Biochemist: We have a nanobody, a single antibody domain, set against a cyclic nucleotide-binding domain-containing protein from Janthinobacterium, possibly just one domain of it. Both chains are numbered sequentially from their first residue.

Target sequence: MRVAIVPRDNADLLVHRVSSRGLARGDAVWYITRDRQEATARVFFVSQGMAQLKICFVDSHGEAGWQVPRPRHIQL

Starting nanobody: DVQLVESGGGSVQAGGSLRLSCAASGKSFFIWSYGWFRQAPGKEREGVAAGQAIDGDTYYADSVKGRFTVSLDNAENTVYLQMNSLKPEDTALYYCAALVEYYDSSGKSVMQWYWGQGTQVTVSS

Structure prediction before any mutation:
């Protein structure tokens, strides 16, 4: 899935990053890893013009979440 | 912290080939994604080709599929664009871009896009 990192006001999904796989939950709390064996989904970070999903990273779990209705075709 | 420098642009006749290079330099960083964009006079900048370092996935604009190949040399931190069967319509200023991760002094991951200044490609008929 192609994803763009954009400003908060333009994001479809606010994402909180966590430091381990065991802490990742649902659509909006991600453990980003370079290790393919740990990854449960493949994300291709691209510019906004190429993206299927626009995200903004946020510093807290409480801020994380969908800013639009969850699209059916998105697998996170 | 990170600088991207393009090279390899120039003039070539239609049907010819060019290879663009984009060297990334700086202290301790990781390239997540890389790509090439172009802007012709009077037109908006458009994405040409993109690649992902981890999985090796690539994406190409329909106008260049089968003619252009994007790649990354991880050992040299250099992004390439091999352009074959060039057409006059490919004439543009070509920009390299990369999504780079590094860790700041607090150990926090910073991920942001860096852009080069561009290299001119001119294809004459």
């Amino acid at each position: 899935m192609r994803v763009a990192i954009v400003p908060r006001d333009n994001a479809d999904l606010l994402v909180h990053r966590v430091s381990s796989r065991g802490l990742a939950r649902g659509d909006a709390v991600w453990y980003i890893t370079r290790d393919r064996q740990e990854a449960t989904a493949r994300v291709f970070f691209v510019s906004q013009g190429m993206a299927q999903l626009k995200i903004c990273f946020v510093d807290s779990h409480g801020e994380a979440g969908w800013q639009v209705p969850r699209p059916r075709h998105i697998q996170l | 912290d990170v600088q991207l420098v393009e090279s390899g642009g120039g003039s070539v006749q239609a049907g010819g080939s060019l290879r663009l290079s984009c060297a990334a330099s700086g202290k301790s960083f990781f390239i997540w994604s890389y790509g090439w964009f172009r802007q012709a006079p009077g037109k908006e900048r458009e994405g040409v080709a993109a690649g992902q370092a981890i999985d090796g996935d690539t994406y190409y604009a329909d106008s260049v599929k089968g003619r252009f190949t994007v790649s990354l040399d991880n050992a040299e931190n250099t992004v390439y664009l091999q352009m074959n069967s060039l057409k006059p319509e490919d004439t543009a200023l070509y920009y390299c871009a990369a999504l780079v991760e590094y860790y700041d002094s607090s150990g926090k991951s910073v991920m942001q896009w860096y852009w080069g200044q561009g290299t001119q490609v001119t294809v004459s008929s």

Biochemist: How does the starting design sit?

Structural biologist: Everything here, poses and binding outcomes alike, is computed; nothing has been measured. In the model, all three CDR loops touch the target. In CDR1, the binder's F30 and W32 lie against the target's R34, and S33 hydrogen-bonds to the backbone of F45. In CDR2, A50, Q52 and D57 meet the target's F44, Y59 reaches R2 and M50, and D55 forms salt bridges with R36 and R42. In CDR3, L99 and M111 cover greasy residues around the target's F45, W113 rests on V46, and E101 and K108 pair with R34 and D59. So the surface mixes exposed hydrophobic residues with many arginines.

Biochemist: Take Y59F/E101Q/W113T, one edit in CDR2 and two in CDR3. If all three were made, would predicted binding suffer?

Structural biologist: Yes, it would be expected to suffer, so the starting design remains the current lead. Y59 touches the target's R2 and M50, E101 pairs with R34, and W113 covers V46. The mutant's pose is too uncertain to show what replaces those contacts. Q101 has no charge to offer an arginine and T113 is far smaller than tryptophan, which may both matter, but the trial can't divide the blame.

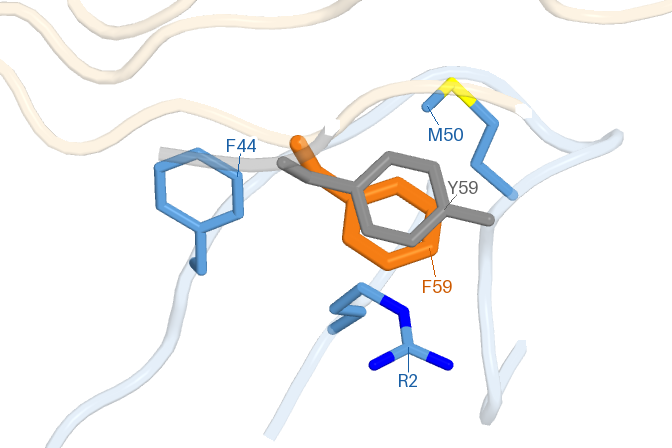
Close-up of Y59F by the target's R2, F44 and M50, with the old side chain gray, the new one orange and the target blue. These views use one predicted model apiece and draw its polar contacts as dashes; the text follows the consensus of the predictions, so the two can differ.

Biochemist: Next, D57N/L99M, in CDR2 and CDR3. How would that mutant fare against the current lead?

Structural biologist: Likely worse, by the prediction, and the lead stays put. D57 lies against the target's F44, while L99 sits on I5 and F45. Neither new side chain is placed reliably. Methionine is greasy like leucine but more flexible, so a looser fit is possible; the pairing leaves open which edit does the harm.

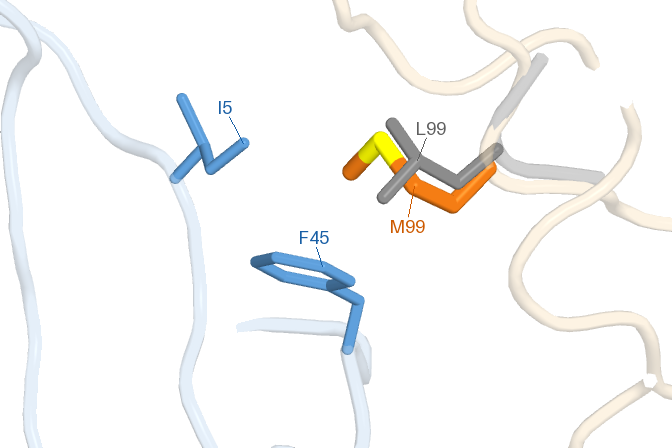
Close-up of L99M with the target's I5 and F45.

Biochemist: Does W32D, in CDR1, strengthen predicted binding?

Structural biologist: No, the mutant is predicted to bind less well, and it is set aside. W32 spreads over the target's I32, T33 and R34. An aspartate might attract R34, but it is small and charged, and probably can't replace the broad aromatic cover over I32. The mutant's own contacts can't be read with confidence.

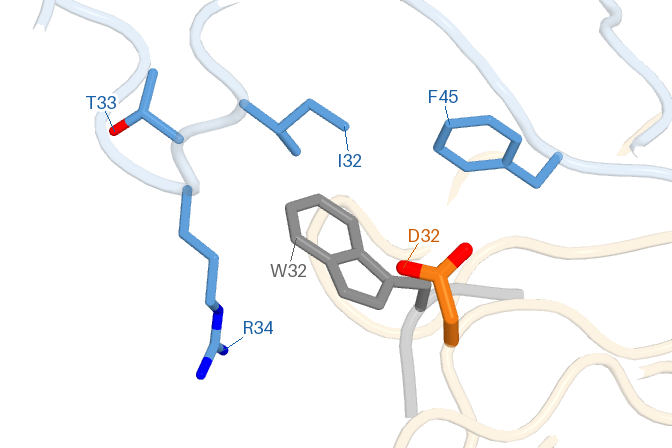
Close-up of W32D with the target's I32, T33, R34 and F45.

Biochemist: Now D57Q alone, in CDR2. Would predicted binding suffer?

Structural biologist: No, it is expected to improve, and D57Q becomes part of the current lead. Q57 still touches the target's F44, now without a negative charge against that aromatic ring, which may help. Nearby, the binder's Q52 adds a hydrogen bond to the backbone of F45, Y59 reaches F44, and W113 reaches S47. There is a price: the binder's D55 loses its salt bridge with R36 and its packing on R42.

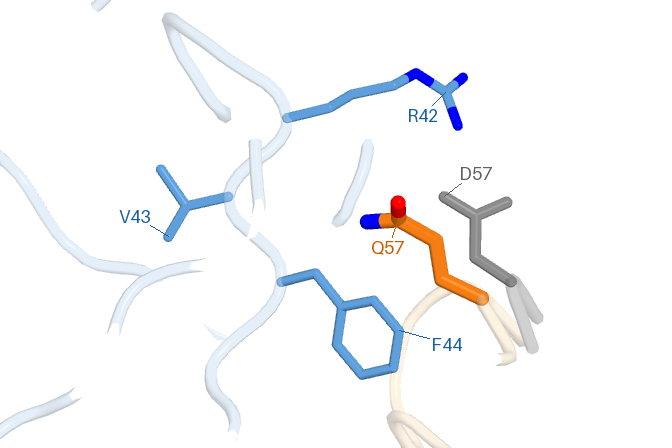
Close-up of D57Q with the target's R42, V43 and F44.

Biochemist: Then F30W/Q57D on that lead, where Q57D restores the original aspartate. How would it compare?

Structural biologist: Likely far worse, according to the model, so Q57 is kept. F30 in CDR1 lies on the target's R34, and Q57 on F44. The mutant's pose is unreliable at both places. Undoing D57Q should cost only what that edit gained, so the size of the drop hints that the bulkier tryptophan fits poorly too, though no trial tests F30W by itself.

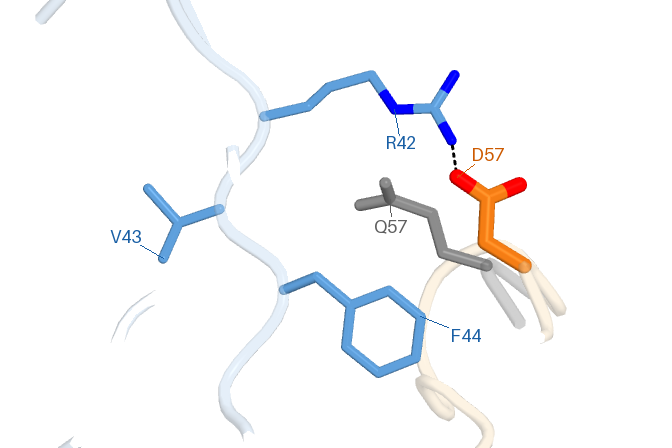
Close-up of Q57D with the target's R42, V43 and F44.

Biochemist: Does Q52D, in the middle of CDR2, strengthen predicted binding?

Structural biologist: No, predicted binding gets weaker, and Q52 stays. The glutamine side chain hydrogen-bonds to the target's backbone at V43 and F45 while touching F44. D52 keeps the F44 contact but loses both hydrogen bonds, and the binder's F37 also lets go of M50. A shorter, charged side chain seems a poor substitute for the neutral amide here.

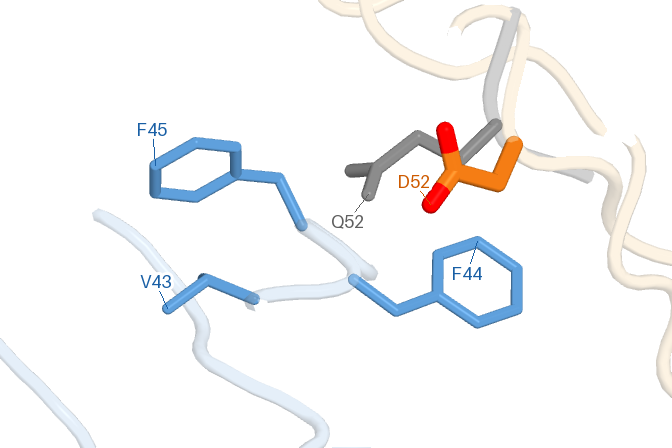
Close-up of Q52D with the target's V43, F44 and F45.

Biochemist: L99V is a small change in CDR3. If it were made, would predicted binding suffer?

Structural biologist: Yes, and heavily, by the model's estimate; the lead is unchanged. L99 fills space against the target's I5 and F45. Valine is just as greasy but smaller, so it probably leaves part of that contact empty. The model gives no dependable view of V99 itself.

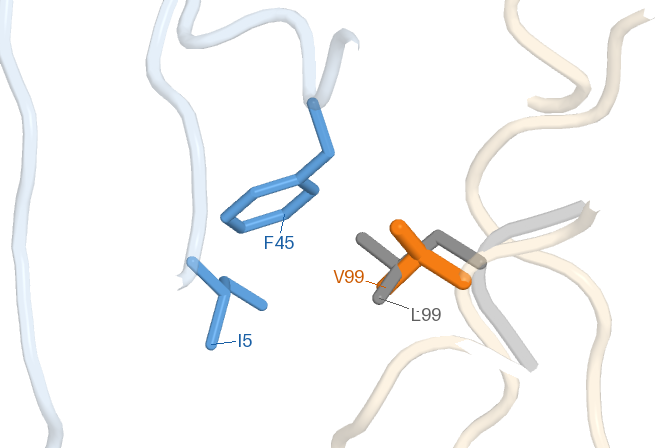
Close-up of L99V with the target's I5 and F45.

Biochemist: What about F30L/D55G/W113F, touching all three loops? How would it fare beside the current lead?

Structural biologist: Likely far worse, as predicted, and none of the three is kept. In the lead, F30 rests on the target's R34, D55 on R36, and W113 on V46 and S47. Confidence in all three contacts disappears. Each edit removes some size or an aromatic ring, which could loosen the fit, but together they don't reveal which one counts.

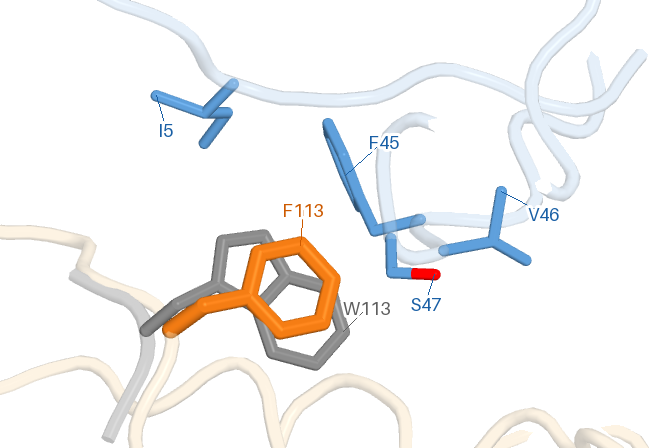
Close-up of W113F with the target's I5, F45, V46 and S47.

Biochemist: Does D55R/Y103L, in CDR2 and CDR3, strengthen predicted binding?

Structural biologist: No, the mutant is predicted to be weaker, so D55 and Y103 remain. R55 does find partners: it hydrogen-bonds to the target's backbone at R36 and A39 and packs on A39 and A41. The binder's I54 also gains R36. Against that, Y59 loses F44, and Y103's faint touch on R34 becomes no steady contact. A positive charge beside the target's arginines may be unwelcome, but the two edits aren't separated.

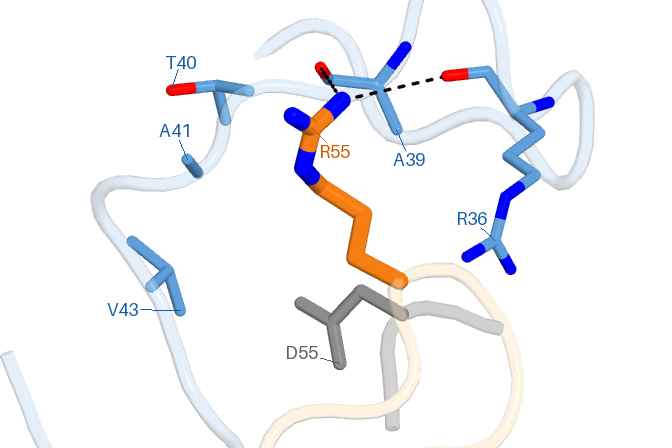
Close-up of D55R with the target's R36, A39, T40, A41 and V43.

Biochemist: Let's isolate F30L, in CDR1. Would predicted binding suffer?

Structural biologist: Yes, it is expected to suffer badly, and F30 stays. With no other edit present, the loss belongs to this one. Leucine is greasy but has no aromatic ring to set against the target's R34, a plausible reason for the drop. The pose around L30 isn't trustworthy enough to show more.

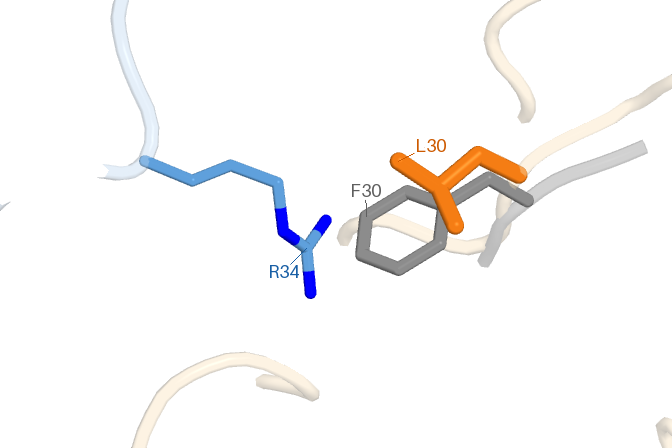
Close-up of F30L with the target's R34.

Biochemist: And S33R, also in CDR1? How would it fare against the lead?

Structural biologist: Likely far worse, on the model's reckoning, so the serine is retained. S33 is small, packs on the target's F45 and hydrogen-bonds to its backbone. Arginine is much larger and charged, and probably can't fit in the same space. Where it would go instead is unclear.

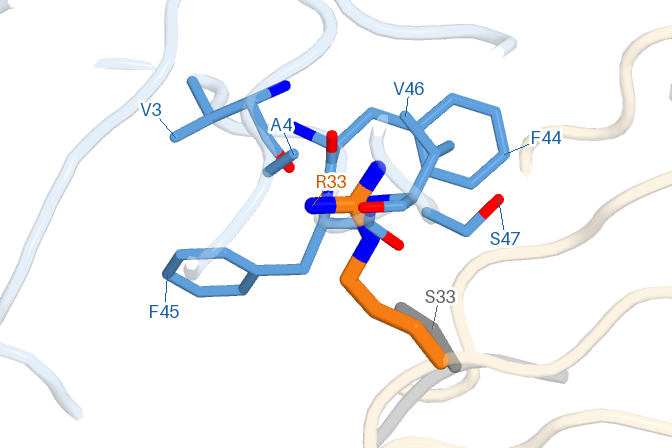
S33R laid onto the earlier design's pose, with the target's V3, A4, F44, F45, V46 and S47.

Biochemist: Back to CDR3 with L99P. Does it strengthen predicted binding?

Structural biologist: No, predicted binding becomes much weaker, and L99 is kept. Proline is smaller than leucine and stiffens the backbone, so it may both cover the target's I5 and F45 less well and disturb the loop. The mutant's contacts are not resolved with confidence.

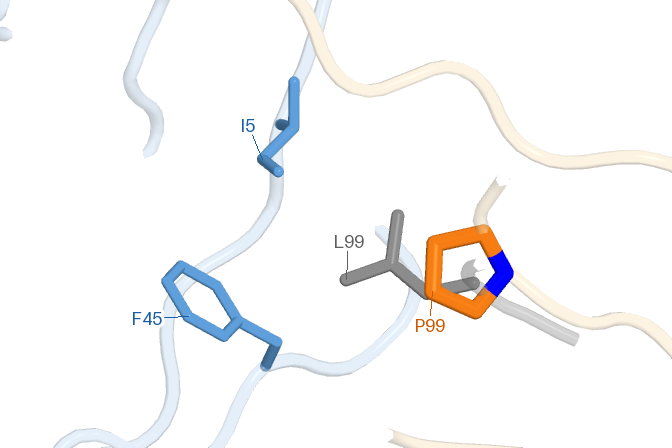
L99P laid onto the earlier design's pose, with the target's I5 and F45.

Biochemist: Now S33L/Q52V, which puts greasy side chains in CDR1 and CDR2. Would predicted binding suffer?

Structural biologist: Yes, severely, in the prediction; both original residues stay. S33 hydrogen-bonds to the target's backbone at F45, and Q52 to the backbone at V43 and F45. Neither leucine nor valine has a side chain that can hydrogen-bond, so those links can't survive. The shares of the loss can't be split.

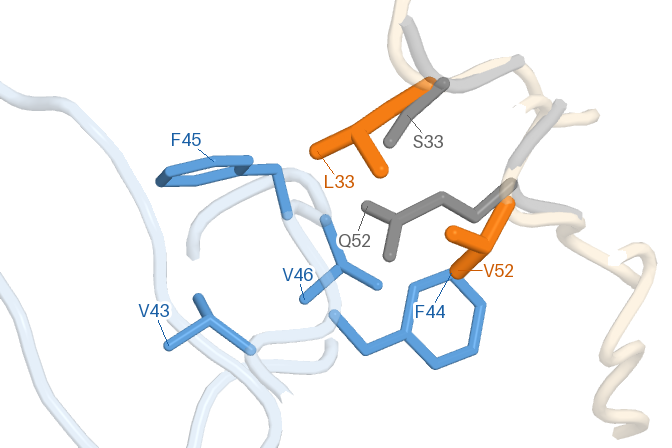
S33L and Q52V laid onto the earlier design's pose, with the target's V43, F44, F45 and V46.

Biochemist: G51Q/I54T adds polar side chains to CDR2. How would that mutant compare with the lead?

Structural biologist: Likely better, by prediction, and both edits join the current lead. The contacts don't explain it. Position 51 grazes the target's F44 before and after, and I54's packing on R34 thins to light touches from T54 on R34 and R36. Threonine may suit this arginine-rich, polar edge better than isoleucine, but that is a guess, and the edits come as a pair.

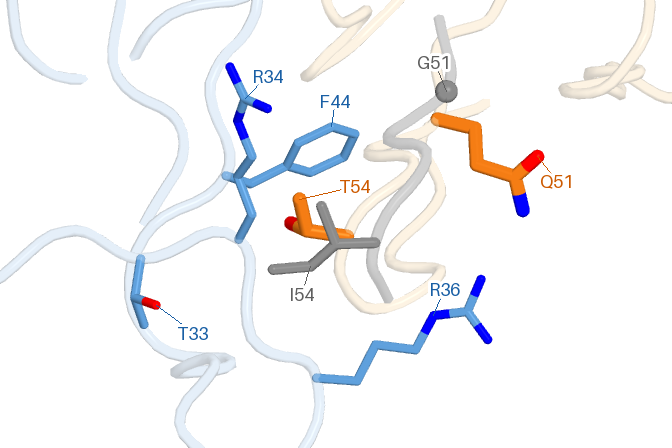
Close-up of G51Q and I54T with the target's T33, R34, R36 and F44.

Biochemist: Next, D55R/Q57G/Y59F, all in CDR2. Does it strengthen predicted binding?

Structural biologist: Yes, it is predicted to bind better, and all three edits carry forward. Again the contacts don't say why. R55 only brushes the target's R36 and A39, G57 only brushes F44, and F59 keeps R2 and M50 but gives up F44. Elsewhere the binder's S33 loses packing on F45, and F37 and A50 lose M50. F59 shows that the tyrosine's hydroxyl isn't needed for those two contacts; beyond that, the credit is shared.

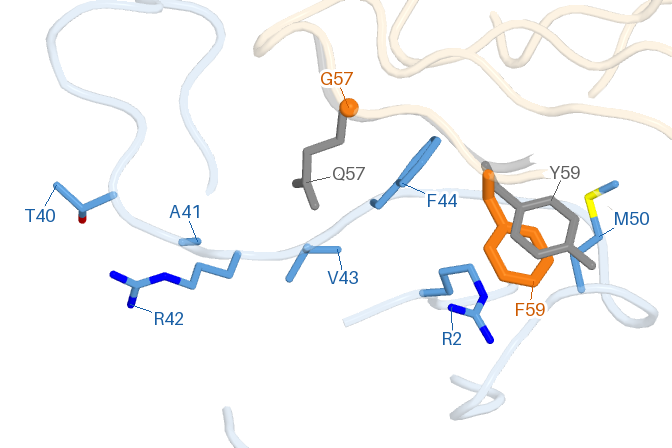
Close-up of Q57G and Y59F with the target's R2, T40, A41, R42, V43, F44 and M50.

Biochemist: And F30Q/T58F/F59L, spanning CDR1 and CDR2? If made, would predicted binding suffer?

Structural biologist: Yes, by a wide margin in the model, so the lead is unchanged. Yet the direct contacts look much the same: Q30 still packs on the target's R34, F58 grazes F44 as T58 did, and L59 still meets R2 and M50. What disappears is the binder's E101 salt bridge with R34. Two aromatic rings are also lost, at 30 and 59, which may contribute, but no single edit can be blamed.

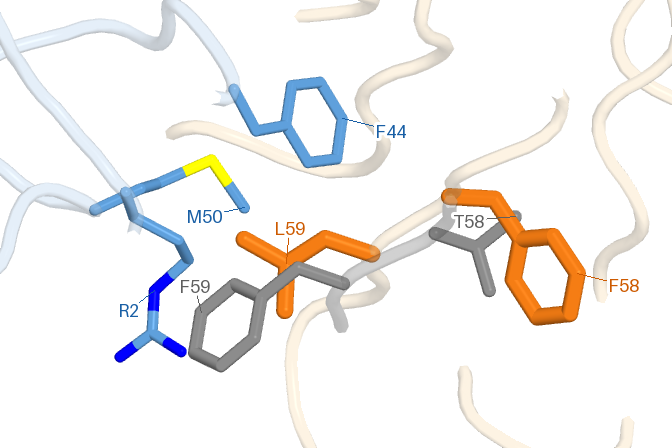
Close-up of T58F and F59L with the target's R2, F44 and M50.

Biochemist: So where does that leave us?

Structural biologist: The best design carries G51Q/I54T/D55R/D57G/Y59F relative to the start, all in CDR2, and is predicted to be far better than the start.

Final nanobody: DVQLVESGGGSVQAGGSLRLSCAASGKSFFIWSYGWFRQAPGKEREGVAAQQATRGGTFYADSVKGRFTVSLDNAENTVYLQMNSLKPEDTALYYCAALVEYYDSSGKSVMQWYWGQGTQVTVSS

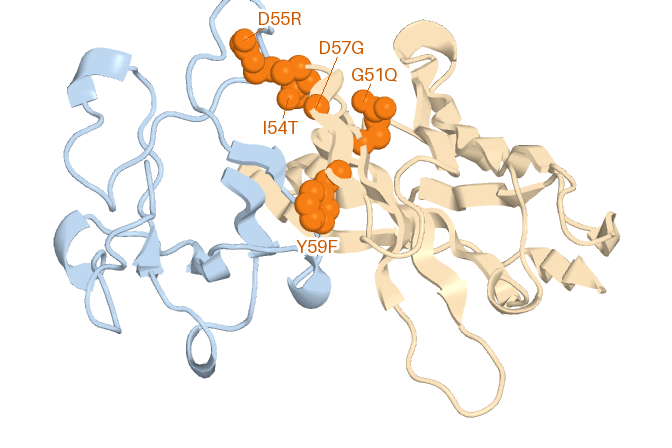
The whole final complex, with the target pale blue, the binder pale orange, and the side chains that differ from the start as orange spheres.

Biochemist: What does this target want from a binder?

Structural biologist: The predictions favor keeping the CDR1 and CDR3 contacts and adjusting CDR2. At 30, keep phenylalanine on the target's R34; leucine alone costs a great deal, and the mutants carrying tryptophan or glutamine also fail. At 32, keep a broad aromatic over I32, T33 and R34, not an acid. At 33, a small serine that hydrogen-bonds to F45's backbone is favored over arginine and, less certainly, leucine.

At 52, a neutral glutamine suits the backbone at V43; aspartate is worse, and valine fails alongside S33L. At 99, leucine is favored against F45: valine and proline are much worse, and methionine is doubtful. E101, which pairs with the target's R17 and R34 in the final model, and W113 on V46 look worth keeping, though their replacements were only tried in groups.

CDR2 is more forgiving. At 57, glutamine beats aspartate, and glycine is accepted within a better combination. At 59, phenylalanine succeeds in one group and fails in another, so its own effect is open. The same goes for arginine at 55. Above all, avoid shrinking or charging the greasy contacts, or losing side chains that hydrogen-bond to the target's backbone. And a longer contact list isn't a reliable guide: the last improvement is predicted despite losing several.